User: The target is a toxin from Aurantimonas sp. 22II-16-19i, and the binder is a nanobody, numbered sequentially along its chain.
Target sequence: MKIAWSDEKDAILKQQYGFGFDRVVVALSAERLLDERAHPNRVRYPHQYQWIVEIDGYAWVVPFVRRADGVFFKTMYPSRKATKHYLESRK
Starting nanobody, the first current lead: QVQLVESGGGLVQAGGSLRLSCAASGRITAIYRMGWFRQAPGKEREFVAAIGSIFGKTYYADSVKGRFTISRDNAKNTVYLQMNSLKPEDTAVYYCAALYAYRKDLTEEAVAYWGQGTQVTVSS

This is the structural model for those sequences.
């Protein structure tokens, strides 16, 4: 599976959060993928999906689109709702 | 929602080889490792091998390391278990399984979906 993203978006995320998409790849390689779901706005984004990924004990939402041989990450953001649902309820 | 169908089981002489296949239908997502468990008569079902979906990381029980190889063909949505240097103690029903990748352990509690099982018999 090939994983790609925009270098411009990655730079913005690094400035905003102190890290970017490479941290998602590290988490995925460590088997920290918690869920995959369709984008909640199916009307505007019928072809987008979301991975829920654990980074440093917190859940991050990673919207992506599928490609023939992989995925393209659109963005990433931390989610308190996802953290509560996927990490706190699993105990 | 997910169906797993094993094939390739049978009778083989000790020291021989066998390849099991597991065809998956339905929506297999990246949250699953695909793998194999086995159950010998009178024994508990035990983990054999698993493979992750994104990077293909492999996991093996100590008893099969170096003899068994797990692999995946994404185009066919199929997982294979190549079993070499077979021993009589490998005789069991082999079950394909889809395991939640985020679980720390490789036990039955991590399994979301089971196959029906295929018999492997290794004669001495």
């Amino acid at each position: 599976m090939k994983i790609a993203w925009s270098d411009e978006k990655d730079a913005i995320l690094k400035q905003q959060y102190g890290f970017g998409f490479d941290r998602v790849v590290v988490a995925l390689s460590a088997e920290r993928l918690l869920d995959e779901r369709a984008h909640p706005n199916r009307v505007r984004y019928p072809h987008q999906y979301q991975w829920i990924v654990e980074i440093d004990g917190y859940a991050w939402v990673v919207p992506f689109v599928r490609r023939a041989d992989g995925v393209f990450f659109k963005t990433m953001y931390p989610s308190r709702k996802a953290t509560k649902h996927y990490l706190e309820s699993r105990k | 929602q997910v169906q797993l169908v094993e094939s390739g089981g049978g009778l083989v002489q000790a020291g021989g080889s066998l390849r099991l296949s597991c065809a998956a239908s339905g929506r297999i997502t990246a949250i699953y490792r695909m793998g194999w468990f086995r159950q010998a008569p009178g024994k508990e079902r035990e983990f054999v091998a698993a493979i992750g979906s994104i990077f293909g990381k492999t996991y093996y029980a100590d008893s099969v390391k170096g003899r068994f190889t797990i692999s995946r063909d994404n185009a066919k949505n199929t997982v294979y278990l190549q079993m070499n240097s077979l021993k009589p103690e490998d005789t069991a029903v082999y079950y394909c399984a889809a395991l939640y990748a985020y679980r720390k352990d490789l036990t039955e509690e991590a399994v979301a979906y089971w196959g029906q099982g295929t018999q492997v018999t290794v004669s001495s």
Everything said here about structure and binding comes from computational prediction, not from measurement. First mutant: R27→M in CDR1. Is this substitution likely to be harmful to binding?

Expert: In the starting design, R27 forms a salt bridge with the target's E36, though it also sits near the like-charged R66. Yes, it is likely harmful: predicted binding falls by a large margin, and the starting design remains the current lead. The model settles on no trustworthy arrangement for M27, so no new contacts can be read. A likely reason is that methionine has no charge with which to answer E36.

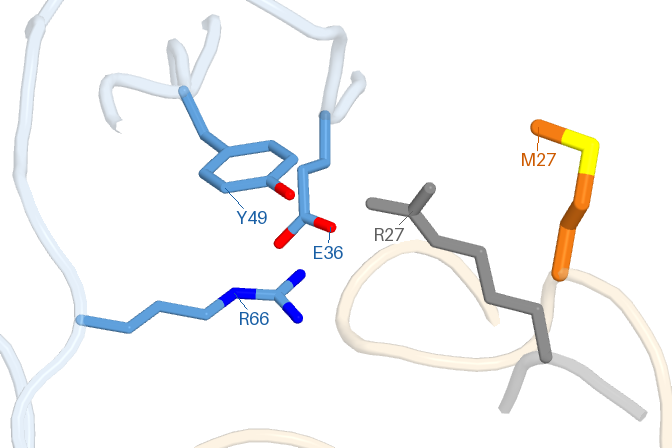
Close-up of R27→M near target residues E36, Y49 and R66, with the old side chain gray, the new one orange and the target's residues blue. Here and below, any dashes link polar atoms that lie close in one sampled model; some don't hold up in repeat predictions, and the text doesn't count them.

User: Next, Y102→E in CDR3. Is this mutant better, worse or the same as the current lead?

Expert: Y102 rests against the target's L34 and R90, and its backbone hydrogen-bonds to R32. The mutant is predicted to be worse, so the lead is unchanged. E102 has no reliably placed contacts. The loss probably reflects swapping a broad aromatic ring for a smaller, charged group beside L34; the backbone bond does not depend directly on the side chain.

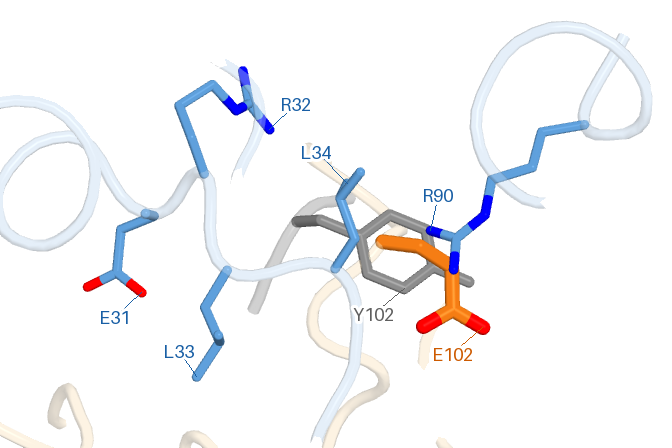
Close-up of Y102→E, laid onto the earlier design's pose, with target residues E31, R32, L33, L34 and R90.

User: Now two substitutions together: I31→A in CDR1 and K104→R in CDR3. Should this pair be avoided?

Expert: I31 lies against the target's L33 and D35, while K104 has no lasting contact with the target. No, the pair improves predicted binding, and this double mutant becomes the current lead. A31 keeps D35 but gives up L33, and R104 still touches nothing steadily. Elsewhere, K57 gains contact with E31 and I54 loses M1. A smaller residue at 31 may fit better, but this mutant alone can't say which change matters.

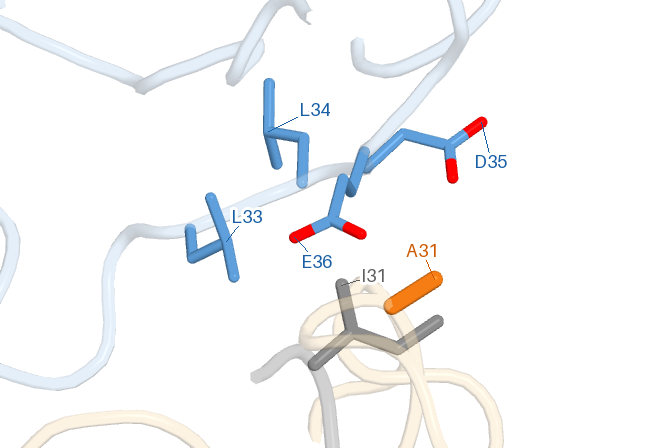
Close-up of I31→A with target residues L33, L34, D35 and E36.

User: From that lead, I54→F in CDR2 plus Y102→L in CDR3. Likely to be harmful?

Expert: I54 sits against the target's L28 and W51, and Y102 against L34 and Y86. Yes, likely harmful, with a large predicted drop; the lead stands. Neither new side chain can be placed with confidence. Both remain hydrophobic, so greasiness alone evidently isn't enough, but the pair doesn't show which substitution does the damage.

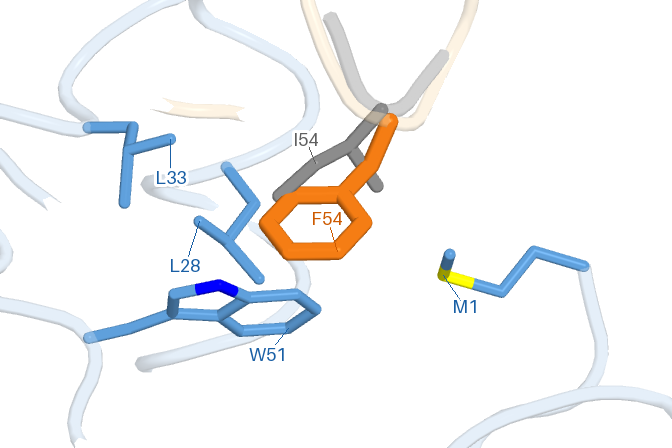
Close-up of I54→F, laid onto the earlier design's pose, with target residues M1, L28, L33 and W51.

User: What about T29→A in CDR1 with Y59→Q in CDR2: better, worse or the same?

Expert: T29 touches the target's E36, and Y59 hydrogen-bonds to E31. The prediction is worse, and the lead is kept. A29 still touches E36, but Q59 makes no lasting contact, and R33 of the binder loses its salt bridge with E31. Weaker engagement of E31 is a plausible cause, though the two substitutions aren't separated.

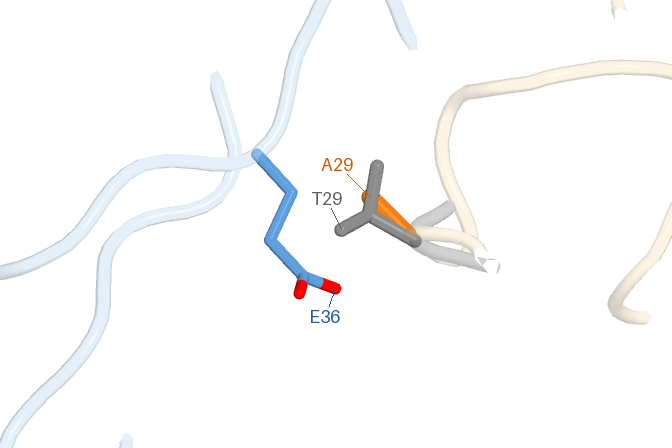
Close-up of T29→A with target residue E36.

User: Take R104 back to lysine, R104→K, leaving A31 in place. Should that be avoided?

Expert: R104 has no steady contact with the target. Not necessarily: predicted binding is about the same, and the lead is retained. K104 is equally uninvolved, while small shifts bring A31 to L33, I54 to M1 and F55 to I3, and cost K57 its contact with E31. Since A31 without R104 does about as well, the earlier gain probably comes mostly from I31→A.

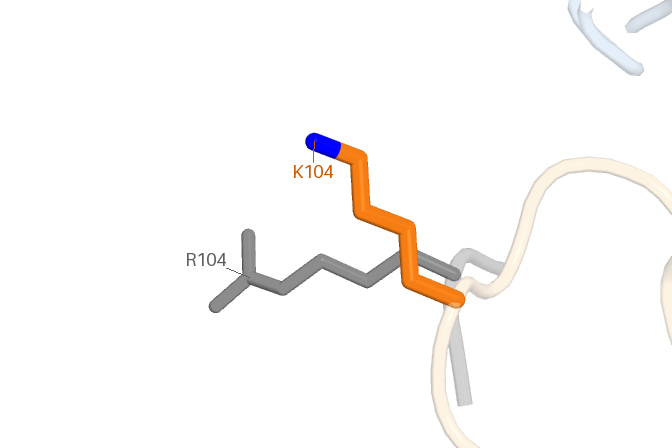
Close-up of R104→K, with the old binder laid onto the new pose and no target residue near enough to be drawn.

User: Next, F55→I and Y59→N, both in CDR2. Is this likely to be harmful?

Expert: F55 lies against the target's L28 and S29; Y59 hydrogen-bonds to E31. Yes, likely harmful, and by a large predicted margin, so the lead holds. I55 keeps both neighbors, but N59 has no steady contact. R104 picks up a salt bridge with E54 and touches R90, which evidently doesn't compensate. Losing the bond to E31 may contribute, but the pair leaves the blame shared.

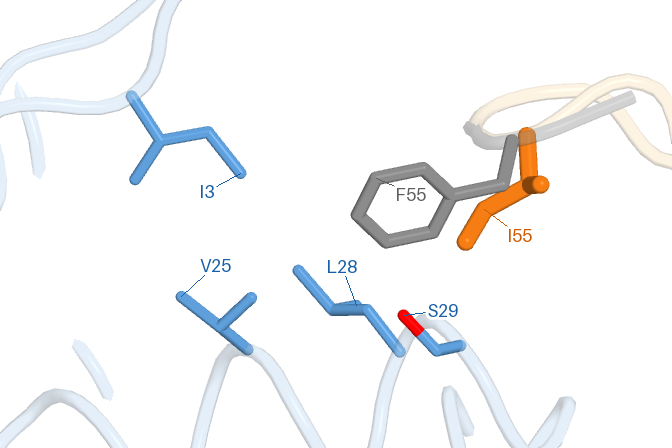
Close-up of F55→I with target residues I3, V25, L28 and S29.

User: And A31→F in CDR1 with F55→Y in CDR2: better, worse or the same as the current lead?

Expert: A31 touches the target's D35, and F55 sits against L28 and S29. Much worse, according to the prediction; the lead doesn't change. Neither new residue has a dependable position. Bulk at 31 is one suspect and the added hydroxyl at 55 another, and this mutant can't tell them apart.

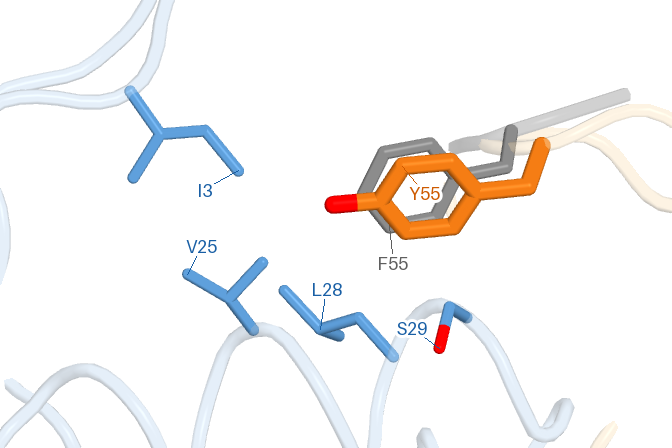
Close-up of F55→Y with target residues I3, V25, L28 and S29.

User: Should K57→R in CDR2 be avoided?

Expert: K57 touches the target's E31. Not necessarily; it is predicted to be neutral, and the current lead stays. R57 touches E31 too, and since both side chains are long and positively charged, little seems to change.

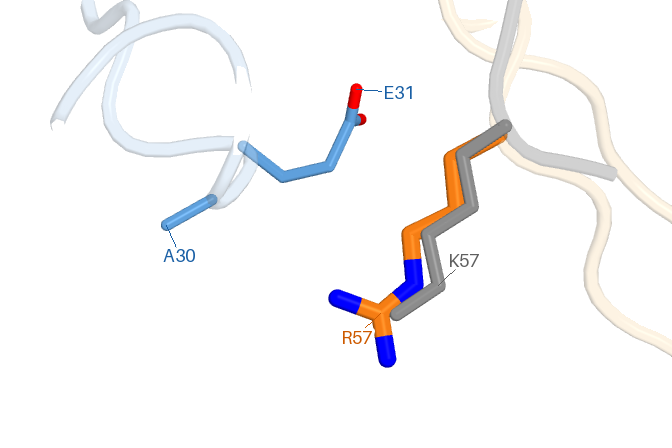
Close-up of K57→R with target residues A30 and E31.

User: Is A30→Y in CDR1, combined with S53→M in CDR2, likely to be harmful?

Expert: A30 sits on the target's W51, while S53 only grazes L33. Yes, likely harmful: the predictions rank it worse, and the lead remains. Y30 reaches both M1 and W51, but M53 holds nothing steadily. A31 gains L33, while I54 loses W51 and K57 loses E31. The larger side chains may be crowding their neighbors, though the effects of the two aren't resolved.

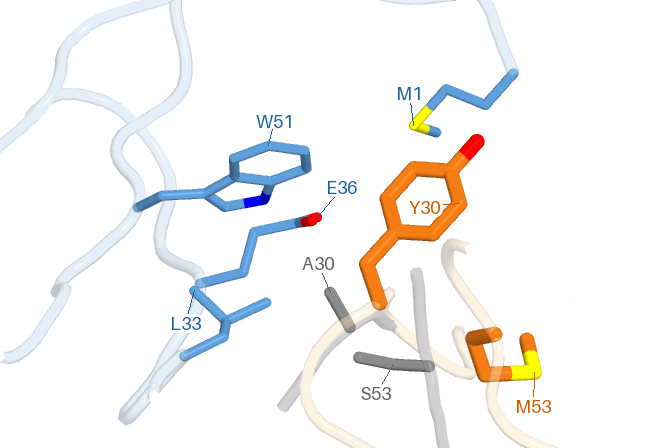
Close-up of A30→Y and S53→M with target residues M1, L33, E36 and W51.

User: Y102→L on its own, then: better, worse or the same?

Expert: Y102 rests against the target's L34 and Y86. Much worse, the prediction says, and the lead is unaffected. L102 can't be located reliably. This single change is enough for a large loss, so it could account for the earlier failure alongside I54→F. Leucine is hydrophobic but lacks tyrosine's ring and hydroxyl.

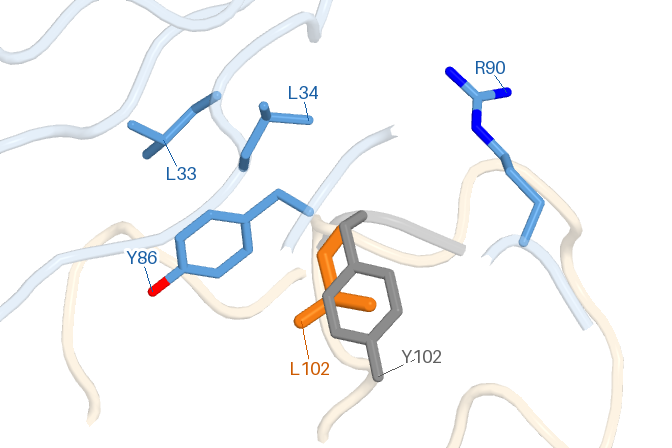
Close-up of Y102→L with target residues L33, L34, Y86 and R90.

User: Should A31→F with I54→V be avoided?

Expert: A31 touches the target's D35, and I54 lies against L28 and W51. Yes, predicted binding drops sharply, and the current lead survives. The model gives neither new side chain a firm place. Phenylalanine's bulk at 31 is again a candidate, but I54→V hasn't been cleared here.

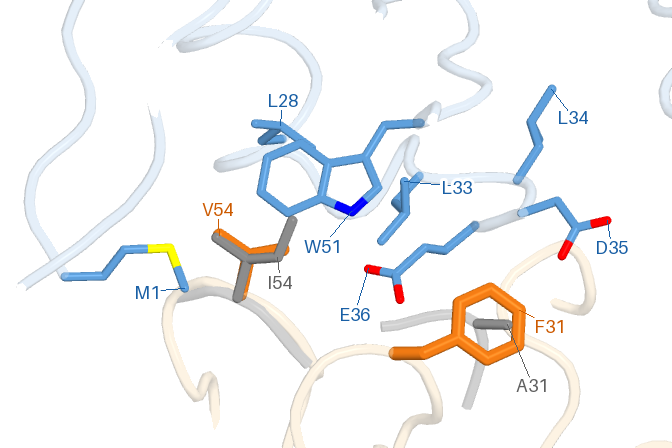
Close-up of I54→V and A31→F with target residues M1, L28, L33, L34, D35, E36 and W51.

User: So test I54→V without A31→F, paired with R104→F in CDR3. Is that likely to be harmful?

Expert: I54 sits against the target's L28 and W51, and R104 has no lasting contact. No, likely neutral: it is predicted to perform about the same, and the lead is kept. V54 holds W51 but loses L28, F104 meets R32, and A30 gains L33. Valine appears tolerable at 54, at least beside F104, which shifts suspicion in the previous mutant toward A31→F.

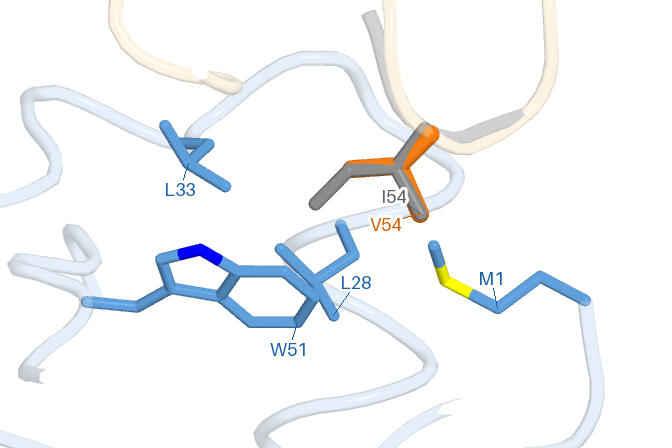
Close-up of I54→V with target residues M1, L28, L33 and W51.

User: Y102→E failed on the starting design. On the current lead, is it better, worse or the same?

Expert: Here Y102 lies against the target's L34 and Y86. The mutant is predicted to be much worse, so the lead stays put. E102 again has no trustworthy contacts. Glutamate, like leucine, removes the aromatic ring, which seems to be what this position needs.

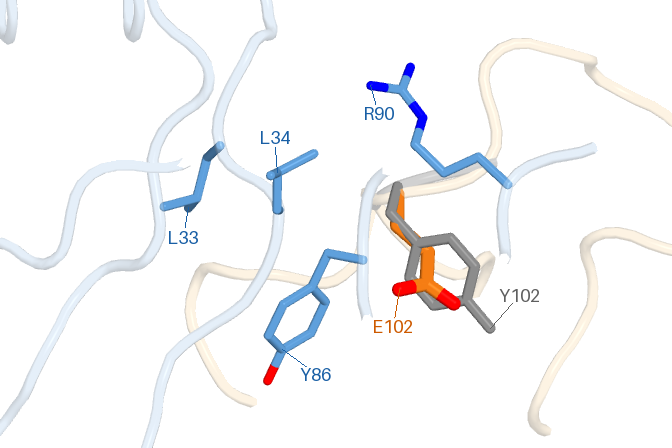
Close-up of Y102→E with target residues L33, L34, Y86 and R90.

User: Should K57→I be avoided?

Expert: K57 touches the target's E31. Not necessarily; predicted binding is about the same, and the lead carries on. I57 still touches E31, and R104 gains a salt bridge with E54. With arginine and isoleucine both tolerated, a positive charge at 57 looks dispensable.

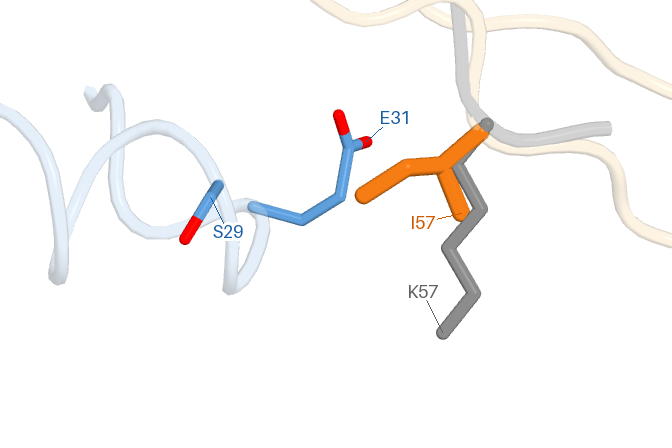
Close-up of K57→I with target residues S29 and E31.

User: Is F55→I alone likely to be harmful?

Expert: F55 rests against the target's L28 and S29. Yes, likely harmful: it is predicted to be worse, and the lead is unchanged. I55 keeps S29 and reaches E31 but loses L28. A30 trades W51 for L33, and A31 lets go of D35. Isoleucine offers less surface than phenylalanine's flat ring, a probable reason for the loss.

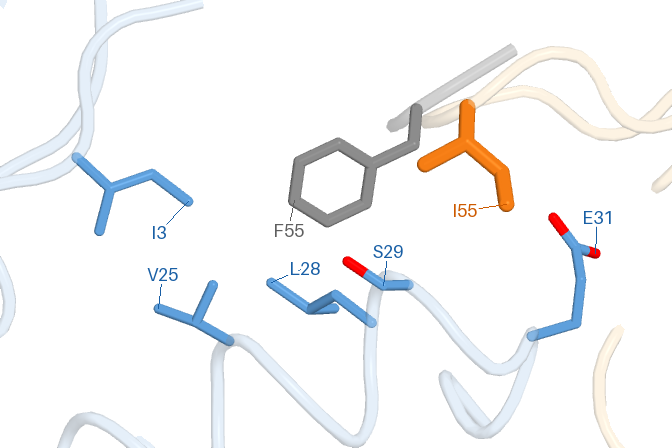
Close-up of F55→I with target residues I3, V25, L28, S29 and E31.

User: Now A112→D, late in CDR3. Better, worse or the same?

Expert: A112 has no steady contact with the target. Much better, by prediction, and this mutant becomes the current lead. D112 doesn't touch the target steadily either. Instead the whole binding arrangement shifts: A31 exchanges D35 for L33, I54 gains M1, F55 gains I3, and K57 loses E31. The contacts don't explain so large a gain; an indirect effect on the shape of CDR3 is possible but unproven.

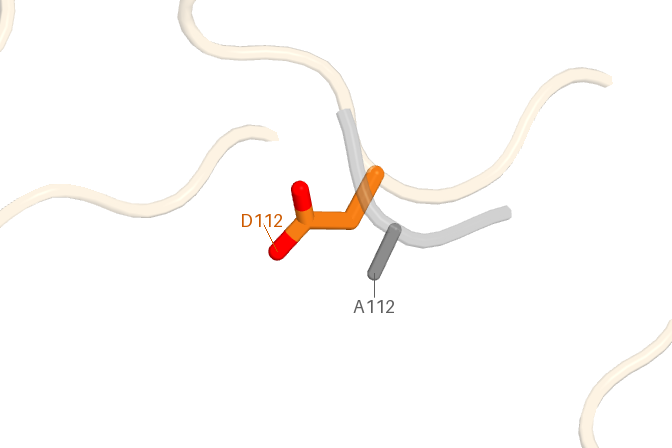
Close-up of A112→D, with no target residue near enough to be drawn.

User: Which design is best overall, then?

Expert: The current lead, which carries I31→A, K104→R and A112→D and is predicted to be far better than the starting design.
Best design: QVQLVESGGGLVQAGGSLRLSCAASGRITAAYRMGWFRQAPGKEREFVAAIGSIFGKTYYADSVKGRFTISRDNAKNTVYLQMNSLKPEDTAVYYCAALYAYRRDLTEEAVDYWGQGTQVTVSS

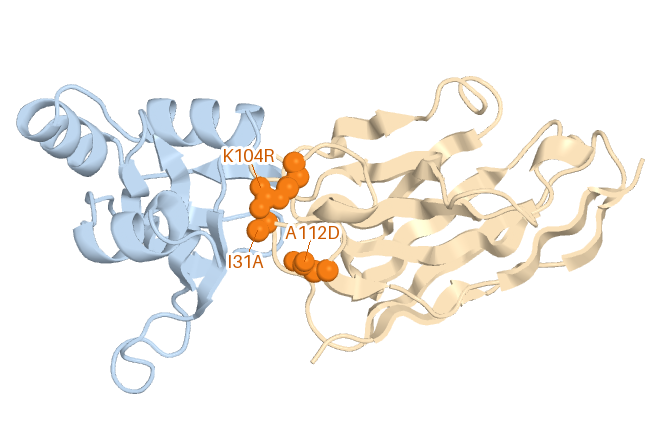
The whole final complex, with the target pale blue, the binder pale orange and the side chains that differ from the start shown as orange spheres.

User: What does this target want from a binder?

Expert: The predictions favor an aromatic anchor in CDR3 first. Y102 meets the target's R32, L34 and L87 and hydrogen-bonds to E54 in the final model; neither leucine nor glutamate replaces it. Y100 adds contact with L34, including a hydrogen bond to its backbone, but goes untested.

In CDR2, keep phenylalanine at 55, against I3, L28 and S29, since isoleucine alone is predicted to weaken binding. Position 54 wants a hydrophobic side chain near M1, L28 and W51; valine seems acceptable, while phenylalanine was tried only beside a harmful change. Keep Y59 for its hydrogen bond to E31: both mutants lacking it do worse, though each carried a second substitution. Position 57 is permissive.

In CDR1, keep 31 small: alanine is favored over isoleucine, and both mutants with phenylalanine there fare badly. Alanine at 30 is the safer choice, with the doubt that tyrosine came with S53→M. R33 pairs with E31. Keep R27 too, although its salt bridge with E36 is absent from the final model and methionine was tried only in the starting design.

Position 104 tolerates lysine, arginine and probably phenylalanine. Aspartate at 112 is strongly favored without touching the target, a reminder that residues outside the contact surface can matter too.